Substitutions in an antibody Fv against a Marinagarivorans sulfur carrier protein

The starting design was an antibody Fv modelled against a sulfur carrier protein from Marinagarivorans. All structures here were computed, and every reported effect on binding comes from a calculation, not an experiment.

Target sequence: MTTTINISINGERQDTAENNLAKLIATLNTGDQYAVARNGEFVPKRLHEETVLEDGDTLDIVTPVGGG

Starting design: VH: QVQLVQSGAEVKKPGSSVKVSCKASGGTYTLYIDGWVRQAPGQGLEWVGSVLPALGLTNYARKFQGRVTITADKSSNIAYMELTSLRFEDTAVYYCARTDPLYSASSSKDEDEDAEVWGQGTTVTVSS VL: QSALTQPPSASGSPGQSVTISCTGTYNDVKYLEYISWYQQHAGKVPKLMIFENSHRPSGVPDRFSGSKSGNTASLTVSGLQAEDEADYYCSSDEYSRIRIVFGGGTKLTVL

In silico complex, binder last:
Amino acid sequence: MTTTINISINGERQDTAENNLAKLIATLNTGDQYAVARNGEFVPKRLHEETVLEDGDTLDIVTPVGGG
Amino acid sequence: QVQLVQSGAEVKKPGSSVKVSCKASGGTYTLYIDGWVRQAPGQGLEWVGSVLPALGLTNYARKFQGRVTITADKSSNIAYMELTSLRFEDTAVYYCARTDPLYSASSSKDEDEDAEVWGQGTTVTVSS
Amino acid sequence: QSALTQPPSASGSPGQSVTISCTGTYNDVKYLEYISWYQQHAGKVPKLMIFENSHRPSGVPDRFSGSKSGNTASLTVSGLQAEDEADYYCSSDEYSRIRIVFGGGTKLTVL
Repeated sequence: MTTTINISINGERQDTAENNLAKLIATLNTGDQYAVARNGEFVPKRLHEETVLEDGDTLDIVTPVGGG
Repeated sequence: QVQLVQSGAEVKKPGSSVKVSCKASGGTYTLYIDGWVRQAPGQGLEWVGSVLPALGLTNYARKFQGRVTITADKSSNIAYMELTSLRFEDTAVYYCARTDPLYSASSSKDEDEDAEVWGQGTTVTVSS
Repeated sequence: QSALTQPPSASGSPGQSVTISCTGTYNDVKYLEYISWYQQHAGKVPKLMIFENSHRPSGVPDRFSGSKSGNTASLTVSGLQAEDEADYYCSSDEYSRIRIVFGGGTKLTVL
């Protein structure tokens, strides 16, 4: 476990000890369908388990909208 | 199923600009990536750039940086590619393609879902 | 110049198998990319045949198969049919990067 980092998620800052993107998202109750940008760059789902977050990172997390 | 219909063919002079549209129909708003690919006569496929509107992301091939602008109007479900300072070598068919960023072999549950849908292409001819 | 190298042509007789290679020109292609394969008949729009190295979208016959080993991806067309005559392009699909790269294409001829 690394030290605590400060990150922004959808514009809201927080401190966390979890620096693995996949594990962090699992705590957010987003369900299975979501897309993530890290520091303004899209992060494909296949890379979430390998992505190590750093202090000051900004995450934008969205879910699919509507569809019939 | 989503269908992509592009604007009609264009004939342009060198130094001018072209703006190609790509309208999606047959579905509702969803999370998607609209990509642009061109093909010069007798040549291969070349990626121009893409947009992921829900995350506010736009990416351009390095070759086109500074000359291309890709946008999306979510309310009309139309994507646009504008290419400026046109050259003779910009003569090509320009395709739009829509990809589901969540489609993946490990997470796909519906065998009827399209991973990617292509427009019919827009011929842009740069001629003096 | 393309970062993905394909042979310019390939050929086979009906019923045979043909394999088309796609090789990265940089050692690090293997770390972040999933390879897709596209089929394009003359005068038609490209069609996605393989994504994520080896998976077929719905509606693509299972005689089309893909694999990737190290810095080389392969598309294999078994039970070759006349309608398989087309151009084939590999691409590297880099969602987290600012570019997607296509190979130069391979013209497949069915003899």

H: and L: mark the binder's heavy and light chains, and residues without a prefix belong to the target. Numbering is sequential along each chain and does not follow an antibody scheme.

The heavy chain made most of the starting contacts. In CDR-H2, H:L55 lay across the strand residues A35, A37, D60 and V62, while H:L52 and H:L57 met the loop residue F42, with H:L57 also reaching G40. CDR-H3 put H:P101 against F42 and H:L102 against Q33, and H:L31 in CDR-H1 rested on P64. From the light chain, L:S96 touched P44 and L:Y34 lay against R46 in a helix. Each trial was compared with the baseline, meaning the best design up to that point.

Trial 1. In this binder, H:Y29S/H:A54N/H:L57A was predicted to reduce binding sharply. In the baseline, H:Y29 of CDR-H1 had no consistent target contact, H:A54 grazed V62, and H:L57 covered G40 and F42. The variant could not be placed reliably on the target, so there were no new contacts to inspect. Cutting leucine back to alanine may have uncovered the F42 ring, but either of the other substitutions could have contributed. The starting design remained the baseline.

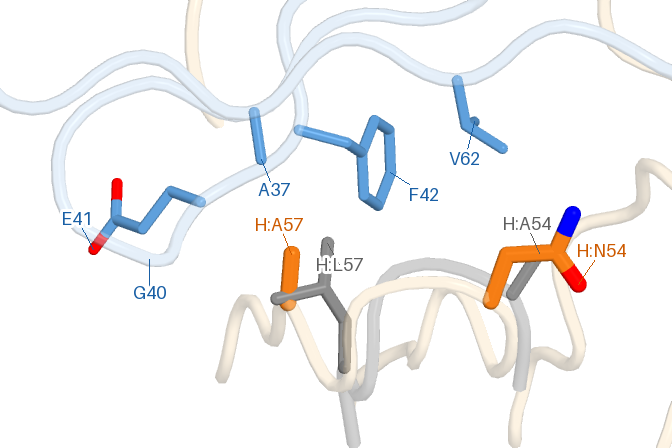
H:L57A and H:A54N near target G40, F42 and V62, with old side chains in gray, new ones in orange and target residues in blue. Here and below, any dashes link polar atoms that lie close in one sampled model; the text counts only contacts that most of the models share.

Trial 2. Carrying H:T30I/H:L57H/L:Y34Q, the binder was predicted to bind worse than the baseline. H:T30 had only brushed G67, whereas H:L57 had lain against G40 and F42, and L:Y34 in CDR-L1 against R46. Again the modelling gave no dependable binding geometry. Histidine and glutamine put more polar groups at two packing sites, which might explain the loss, though their effects could not be separated. None of the substitutions was kept.

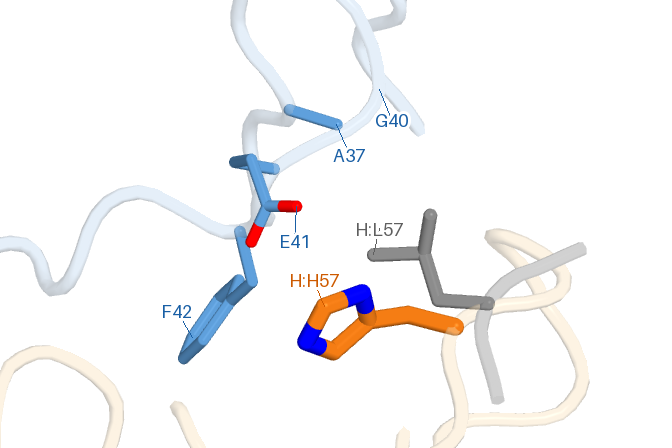
H:L57H beside target A37, G40, E41 and F42.

Trial 3. With H:T30G/H:L31I/H:L57K in the sequence, predicted affinity was lower. These positions had supplied the faint contact with G67, the contact with P64 and the cover over G40 and F42, respectively. The variant's position on the target was uncertain. Lysine brings a charge to a nonpolar contact, and glycine can loosen a loop, so there was more than one possible cause. The baseline stayed as it was.

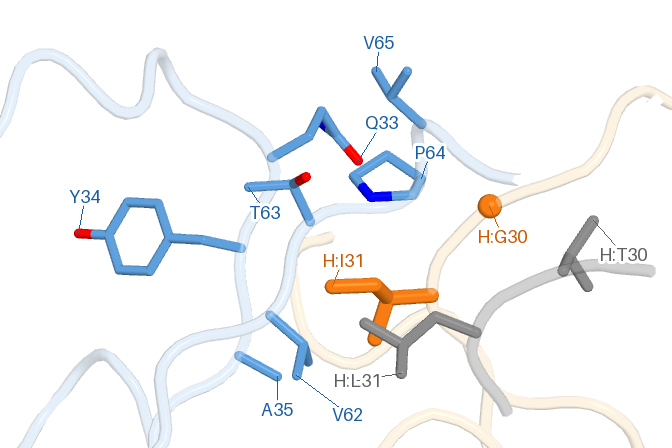
H:L31I and H:T30G near target Y34, A35, V62, T63 and P64.

Trial 4. My read on the prediction for H:L52F/H:L55I was a probable loss in affinity. H:L52 had sat against F42 and H:L55 across the strands, and the variant yielded no trustworthy complex. Both replacements were still hydrophobic, so I would suspect shape: phenylalanine is bulkier than leucine, and isoleucine branches closer to the backbone. Both leucines were retained.

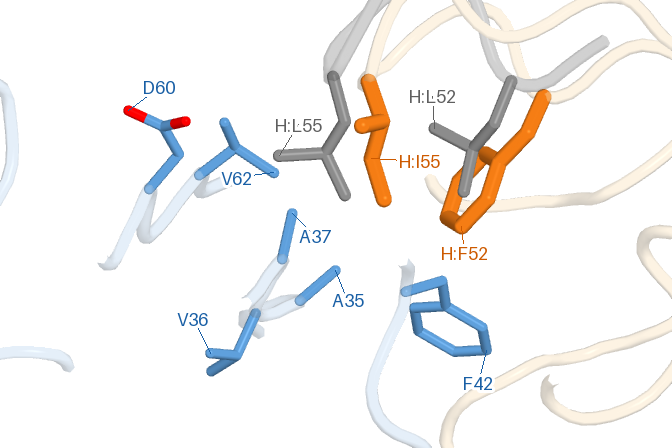
H:L55I and H:L52F near target A35, A37, F42, D60 and V62.

Trial 5. When L:Y95L was made, modelled binding to the target improved. The tyrosine in CDR-L3 had made only glancing contact with F42, but leucine settled against both F42 and P44, and H:L55 gained contact with F42 as well. A smaller aliphatic side chain plausibly fitted the nonpolar surface of these rings better than a rigid phenol did. As a lone substitution, it could be credited with the gain, and it entered the baseline.

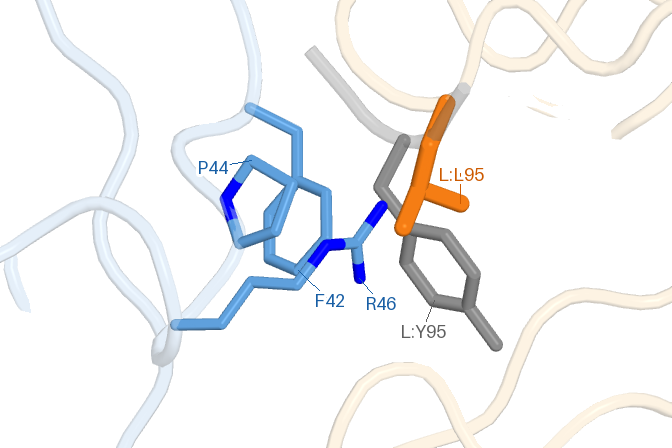
L:Y95L beside target F42, P44 and R46.

Trial 6. H:L31I/L:R97K likely favored complex formation, according to the calculation. In the baseline H:L31 touched Y34, A35 and P64, and isoleucine kept those contacts while adding V62 and T63. In CDR-L3, L:R97 had hardly reached E41, whereas lysine formed a salt bridge with it. H:L102 also picked up Y34 and A35. Fuller packing and a charge pair were both reasonable explanations, and this trial could not separate them. It did show that the loss in trial 3 was no reason to rule out H:I31. Both substitutions were carried forward.

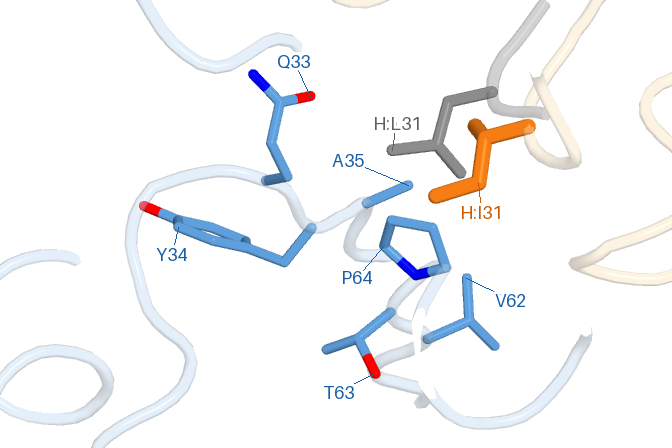
H:L31I among target Y34, A35, V62, T63 and P64.

Trial 7. In this binder, the CDR-H3 substitutions H:P101V/H:L102N/H:D114Q boosted predicted binding. Valine met F42 as proline had, and position H:114 stayed clear of the target before and after. H:L102 had lain against Y34 and A35, whereas asparagine rested on Q33 and hydrogen-bonded to Q33, K45 and the backbone of Y34. An amide can both donate and accept hydrogen bonds, which probably suited this polar patch. Elsewhere, L:E52 in CDR-L2 gained packing and a salt bridge with R46, and L:Y34 reached L47, while H:L55 and L:L95 lost F42. No substitution was tested alone, so the gain belonged to the set, and all three joined the baseline.

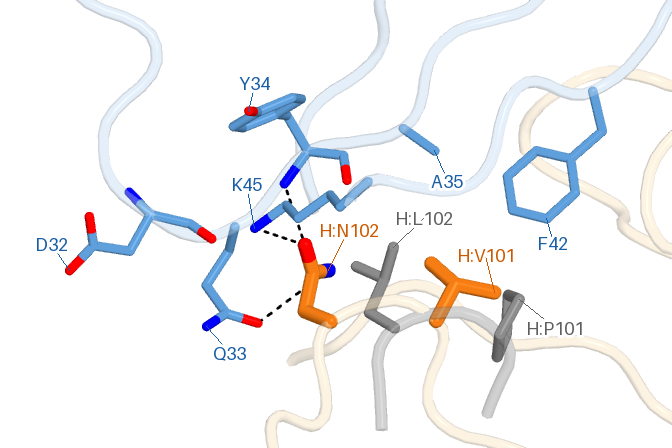
H:L102N and H:P101V near target Q33, Y34, F42 and K45.

Trial 8. Carrying H:T99I, the binder was expected to bind much like the baseline. Neither threonine nor isoleucine at this CDR-H3 position engaged the target. Other contacts shifted: H:L55 traded V36 for F42, H:N102 packed against K45, L:D93 paired with R46, and L:S96 lost a backbone hydrogen bond to F42. These shifts brought no net benefit, and threonine stayed.

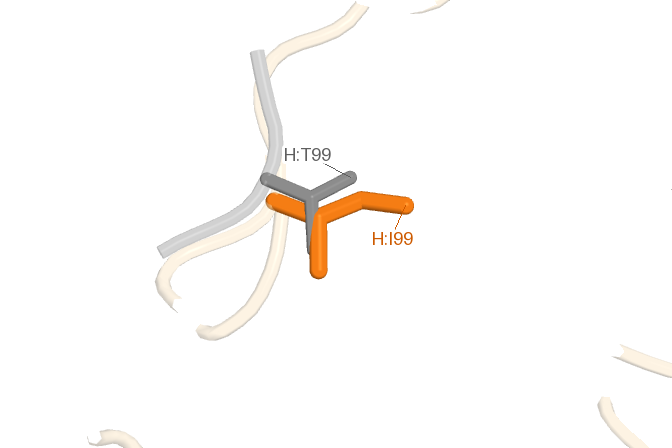
H:T99I, with no target residue close enough to be drawn.

Trial 9. Once L:K97R was in the sequence, computed affinity was essentially unchanged. Restoring the original arginine reduced the salt bridge with E41 to a marginal contact, so that bridge seemed to be worth little. This pointed toward H:L31I as the more useful part of trial 6, although CDR-H3 had changed in the meantime. The baseline kept its lysine.

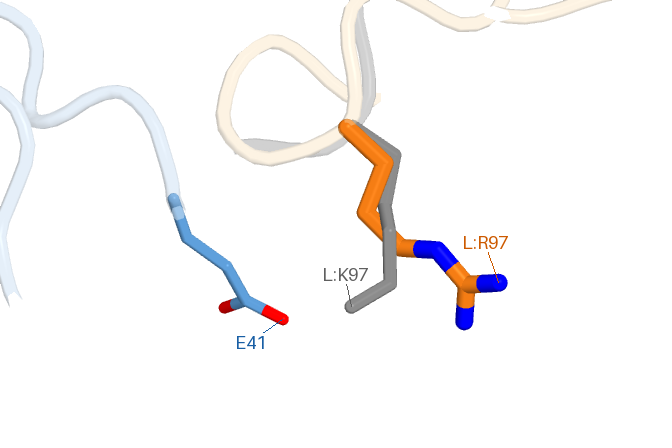
L:K97R beside target E41.

Trial 10. I read the prediction for H:L52Y/L:E52Q as a large loss in affinity. H:L52 had been in contact with F42, and L:E52 had packed against R46 and paired with its charge. No convincing bound arrangement emerged for the variant. Tyrosine may have crowded F42, as phenylalanine may have in trial 4, and neutral glutamine cannot form a salt bridge. Either change could have done the damage, and neither was kept.

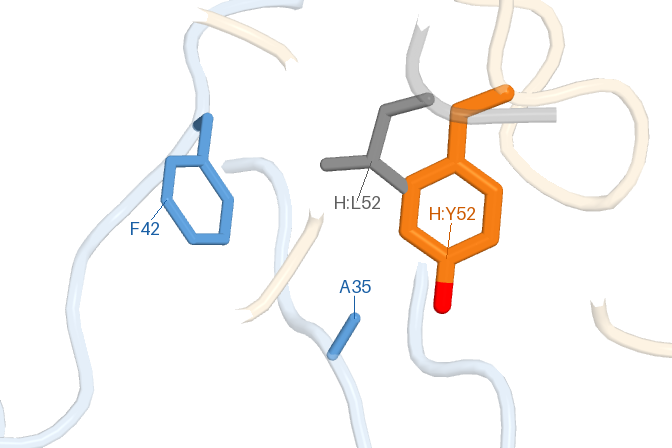
H:L52Y near target A35 and F42.

Trial 11. When H:L57E/H:V101L was made, modelled binding was badly compromised. Glutamate replaced the leucine's packing against F42 with a hydrogen bond to that residue's backbone, while H:L101 touched F42 as valine had. H:L55 gained F42 but lost A35, V36 and D60. I would infer that the hydrogen bond was poor compensation for the lost nonpolar contact, although the larger side chain at H:101 might also have disturbed the fit. The baseline was unchanged.

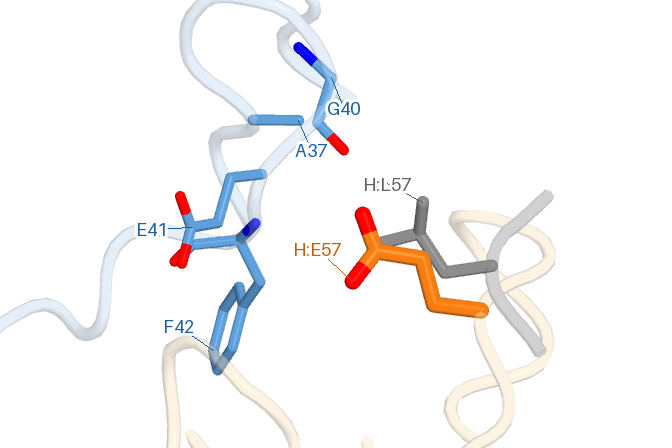
H:L57E beside target A37, G40, E41 and F42.

Trial 12. H:L55Y/L:L95F was computed to disfavor complex formation strongly. Tyrosine kept the leucine's contacts with A35, V36, A37, D60 and V62, and added hydrogen bonds to the backbone of A35, V36, A37 and D60. Phenylalanine touched P44 just as L:L95 had. However, H:L57 lost its packing on F42, and L:S96 lost its backbone hydrogen bond there. One or both rings may have been too bulky to let the neighboring residues seat properly, despite the added hydrogen bonds. Both positions remained leucine.

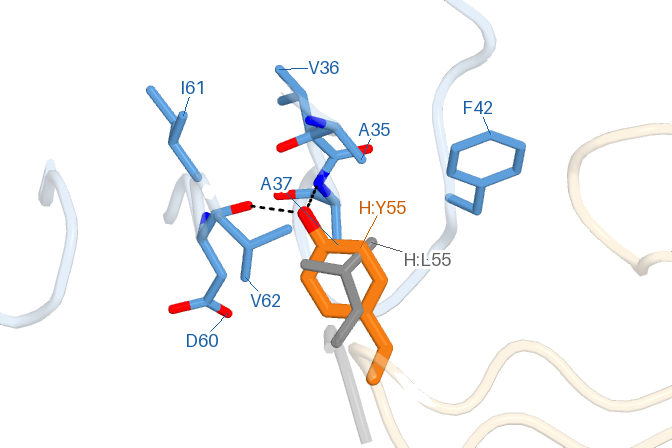
H:L55Y against target A35, V36, A37, D60 and V62.

Trial 13. In this binder, L:I100V did not appreciably alter predicted binding. This CDR-L3 position made no lasting target contact with either side chain, so removing a methylene group presumably cost the interface nothing. Isoleucine was retained.

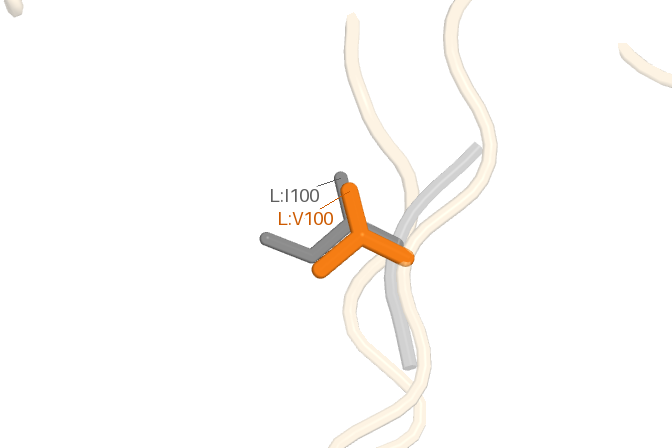
L:I100V, with no target residue near enough to be shown.

Trial 14. Carrying L:V29D, the binder was predicted to bind about as well as the baseline. Both valine and aspartate at this CDR-L1 position stayed away from the target. L:Y34 lost its contact with L47, which suggested that this contact was not essential. The substitution was not adopted.

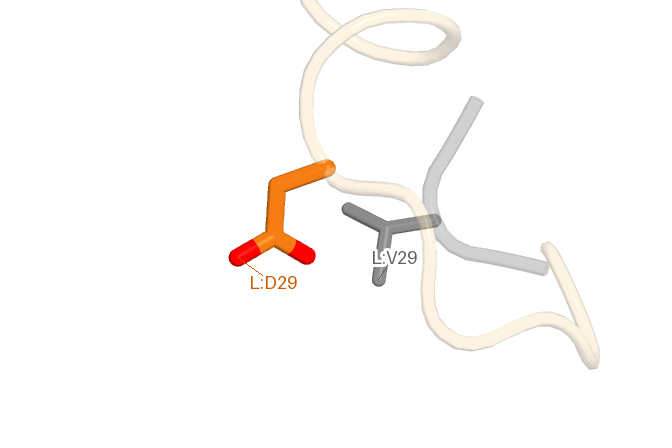
L:V29D, with no target residue within drawing range.

Trial 15. With L:E33R in the sequence, expected affinity stayed about level. The glutamate in CDR-L1 had no regular partner on the target, whereas arginine formed a salt bridge with E50. L:D93 also paired with R46, and H:L55 and L:L95 gained F42. Against that, H:L55 lost V36 and D60, and L:S96 lost its backbone hydrogen bond. The changes may have cancelled out, or the new charge pairs may have been too exposed to water to add much. Glutamate stayed in the baseline.

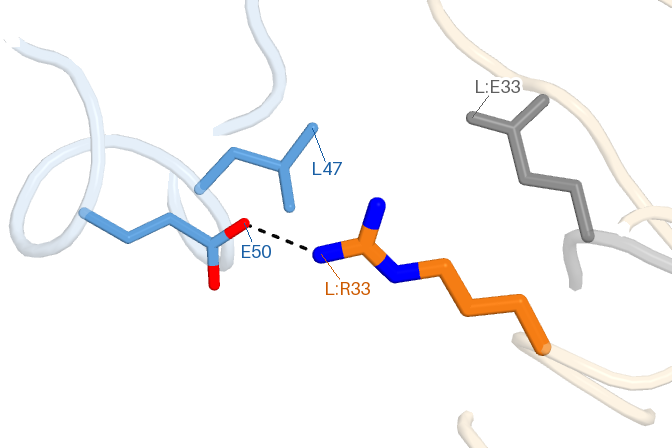
L:E33R near target L47 and E50.

Trial 16. My read on the prediction for L:Y34R was probably no real difference. Tyrosine had lain against R46 and L47, while arginine only skimmed R46. L:E52 lost its packing and salt bridge with R46, but L:E33 formed a bridge in its place. H:L55 and L:L95 gained F42, and H:L55 let go of V36. R46 apparently could change acidic partners at little cost. The substitution was not carried forward.

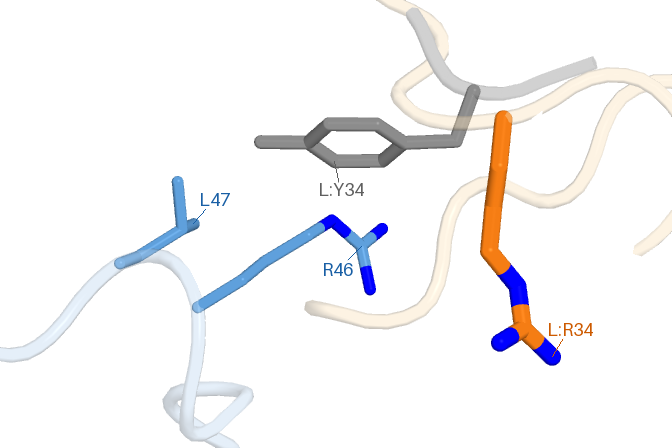
L:Y34R beside target R46 and L47.

The best design overall was the one from trial 7, carrying H:L31I/H:P101V/H:L102N/H:D114Q and L:Y95L/L:R97K. It was predicted to bind far better than the starting design, and its interface was modelled with confidence.

Final design: VH: QVQLVQSGAEVKKPGSSVKVSCKASGGTYTIYIDGWVRQAPGQGLEWVGSVLPALGLTNYARKFQGRVTITADKSSNIAYMELTSLRFEDTAVYYCARTDVNYSASSSKDEDEQAEVWGQGTTVTVSS VL: QSALTQPPSASGSPGQSVTISCTGTYNDVKYLEYISWYQQHAGKVPKLMIFENSHRPSGVPDRFSGSKSGNTASLTVSGLQAEDEADYYCSSDELSKIRIVFGGGTKLTVL

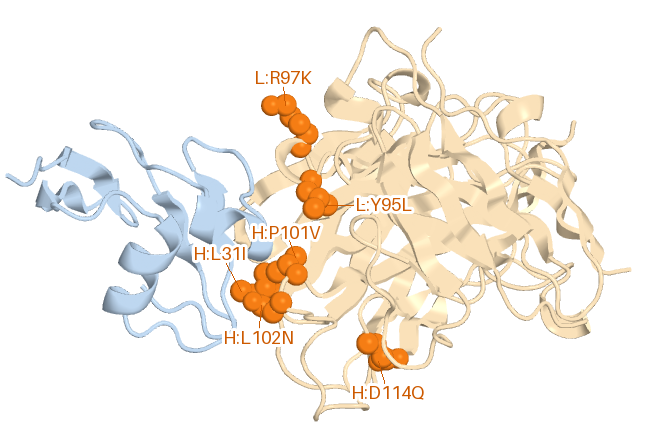
The whole final complex, with the target in pale blue, the binder in pale orange and the side chains that differ from the start as orange spheres.

The predictions favored a binder that surrounded the target's F42 with medium-sized aliphatic side chains: H:I33, H:L52, H:L57, H:V101 and L:I98. They also favored H:L55 across the neighboring strands, H:I31 against Y34, A35 and V62 through P64, and L:L95 against P44. Polar groups fitted where they had partners, with H:N102 meeting Q33, K45 and the Y34 backbone, and L:S96 pairing backbone to backbone with F42. An acidic residue near R46 was a feature of the best design, but individual salt bridges and positions away from the target made little predicted difference.

The predictions argued against aromatic rings at H:52, H:55 or L:95, isoleucine at H:55, and small, polar or charged replacements for H:L57. Most of those warnings came from combined substitutions, so they are less certain for any single position. Overall, the predictions favored well-fitted aliphatic packing on F42 and the strands, and extra hydrogen bonds did not make up for disturbing it.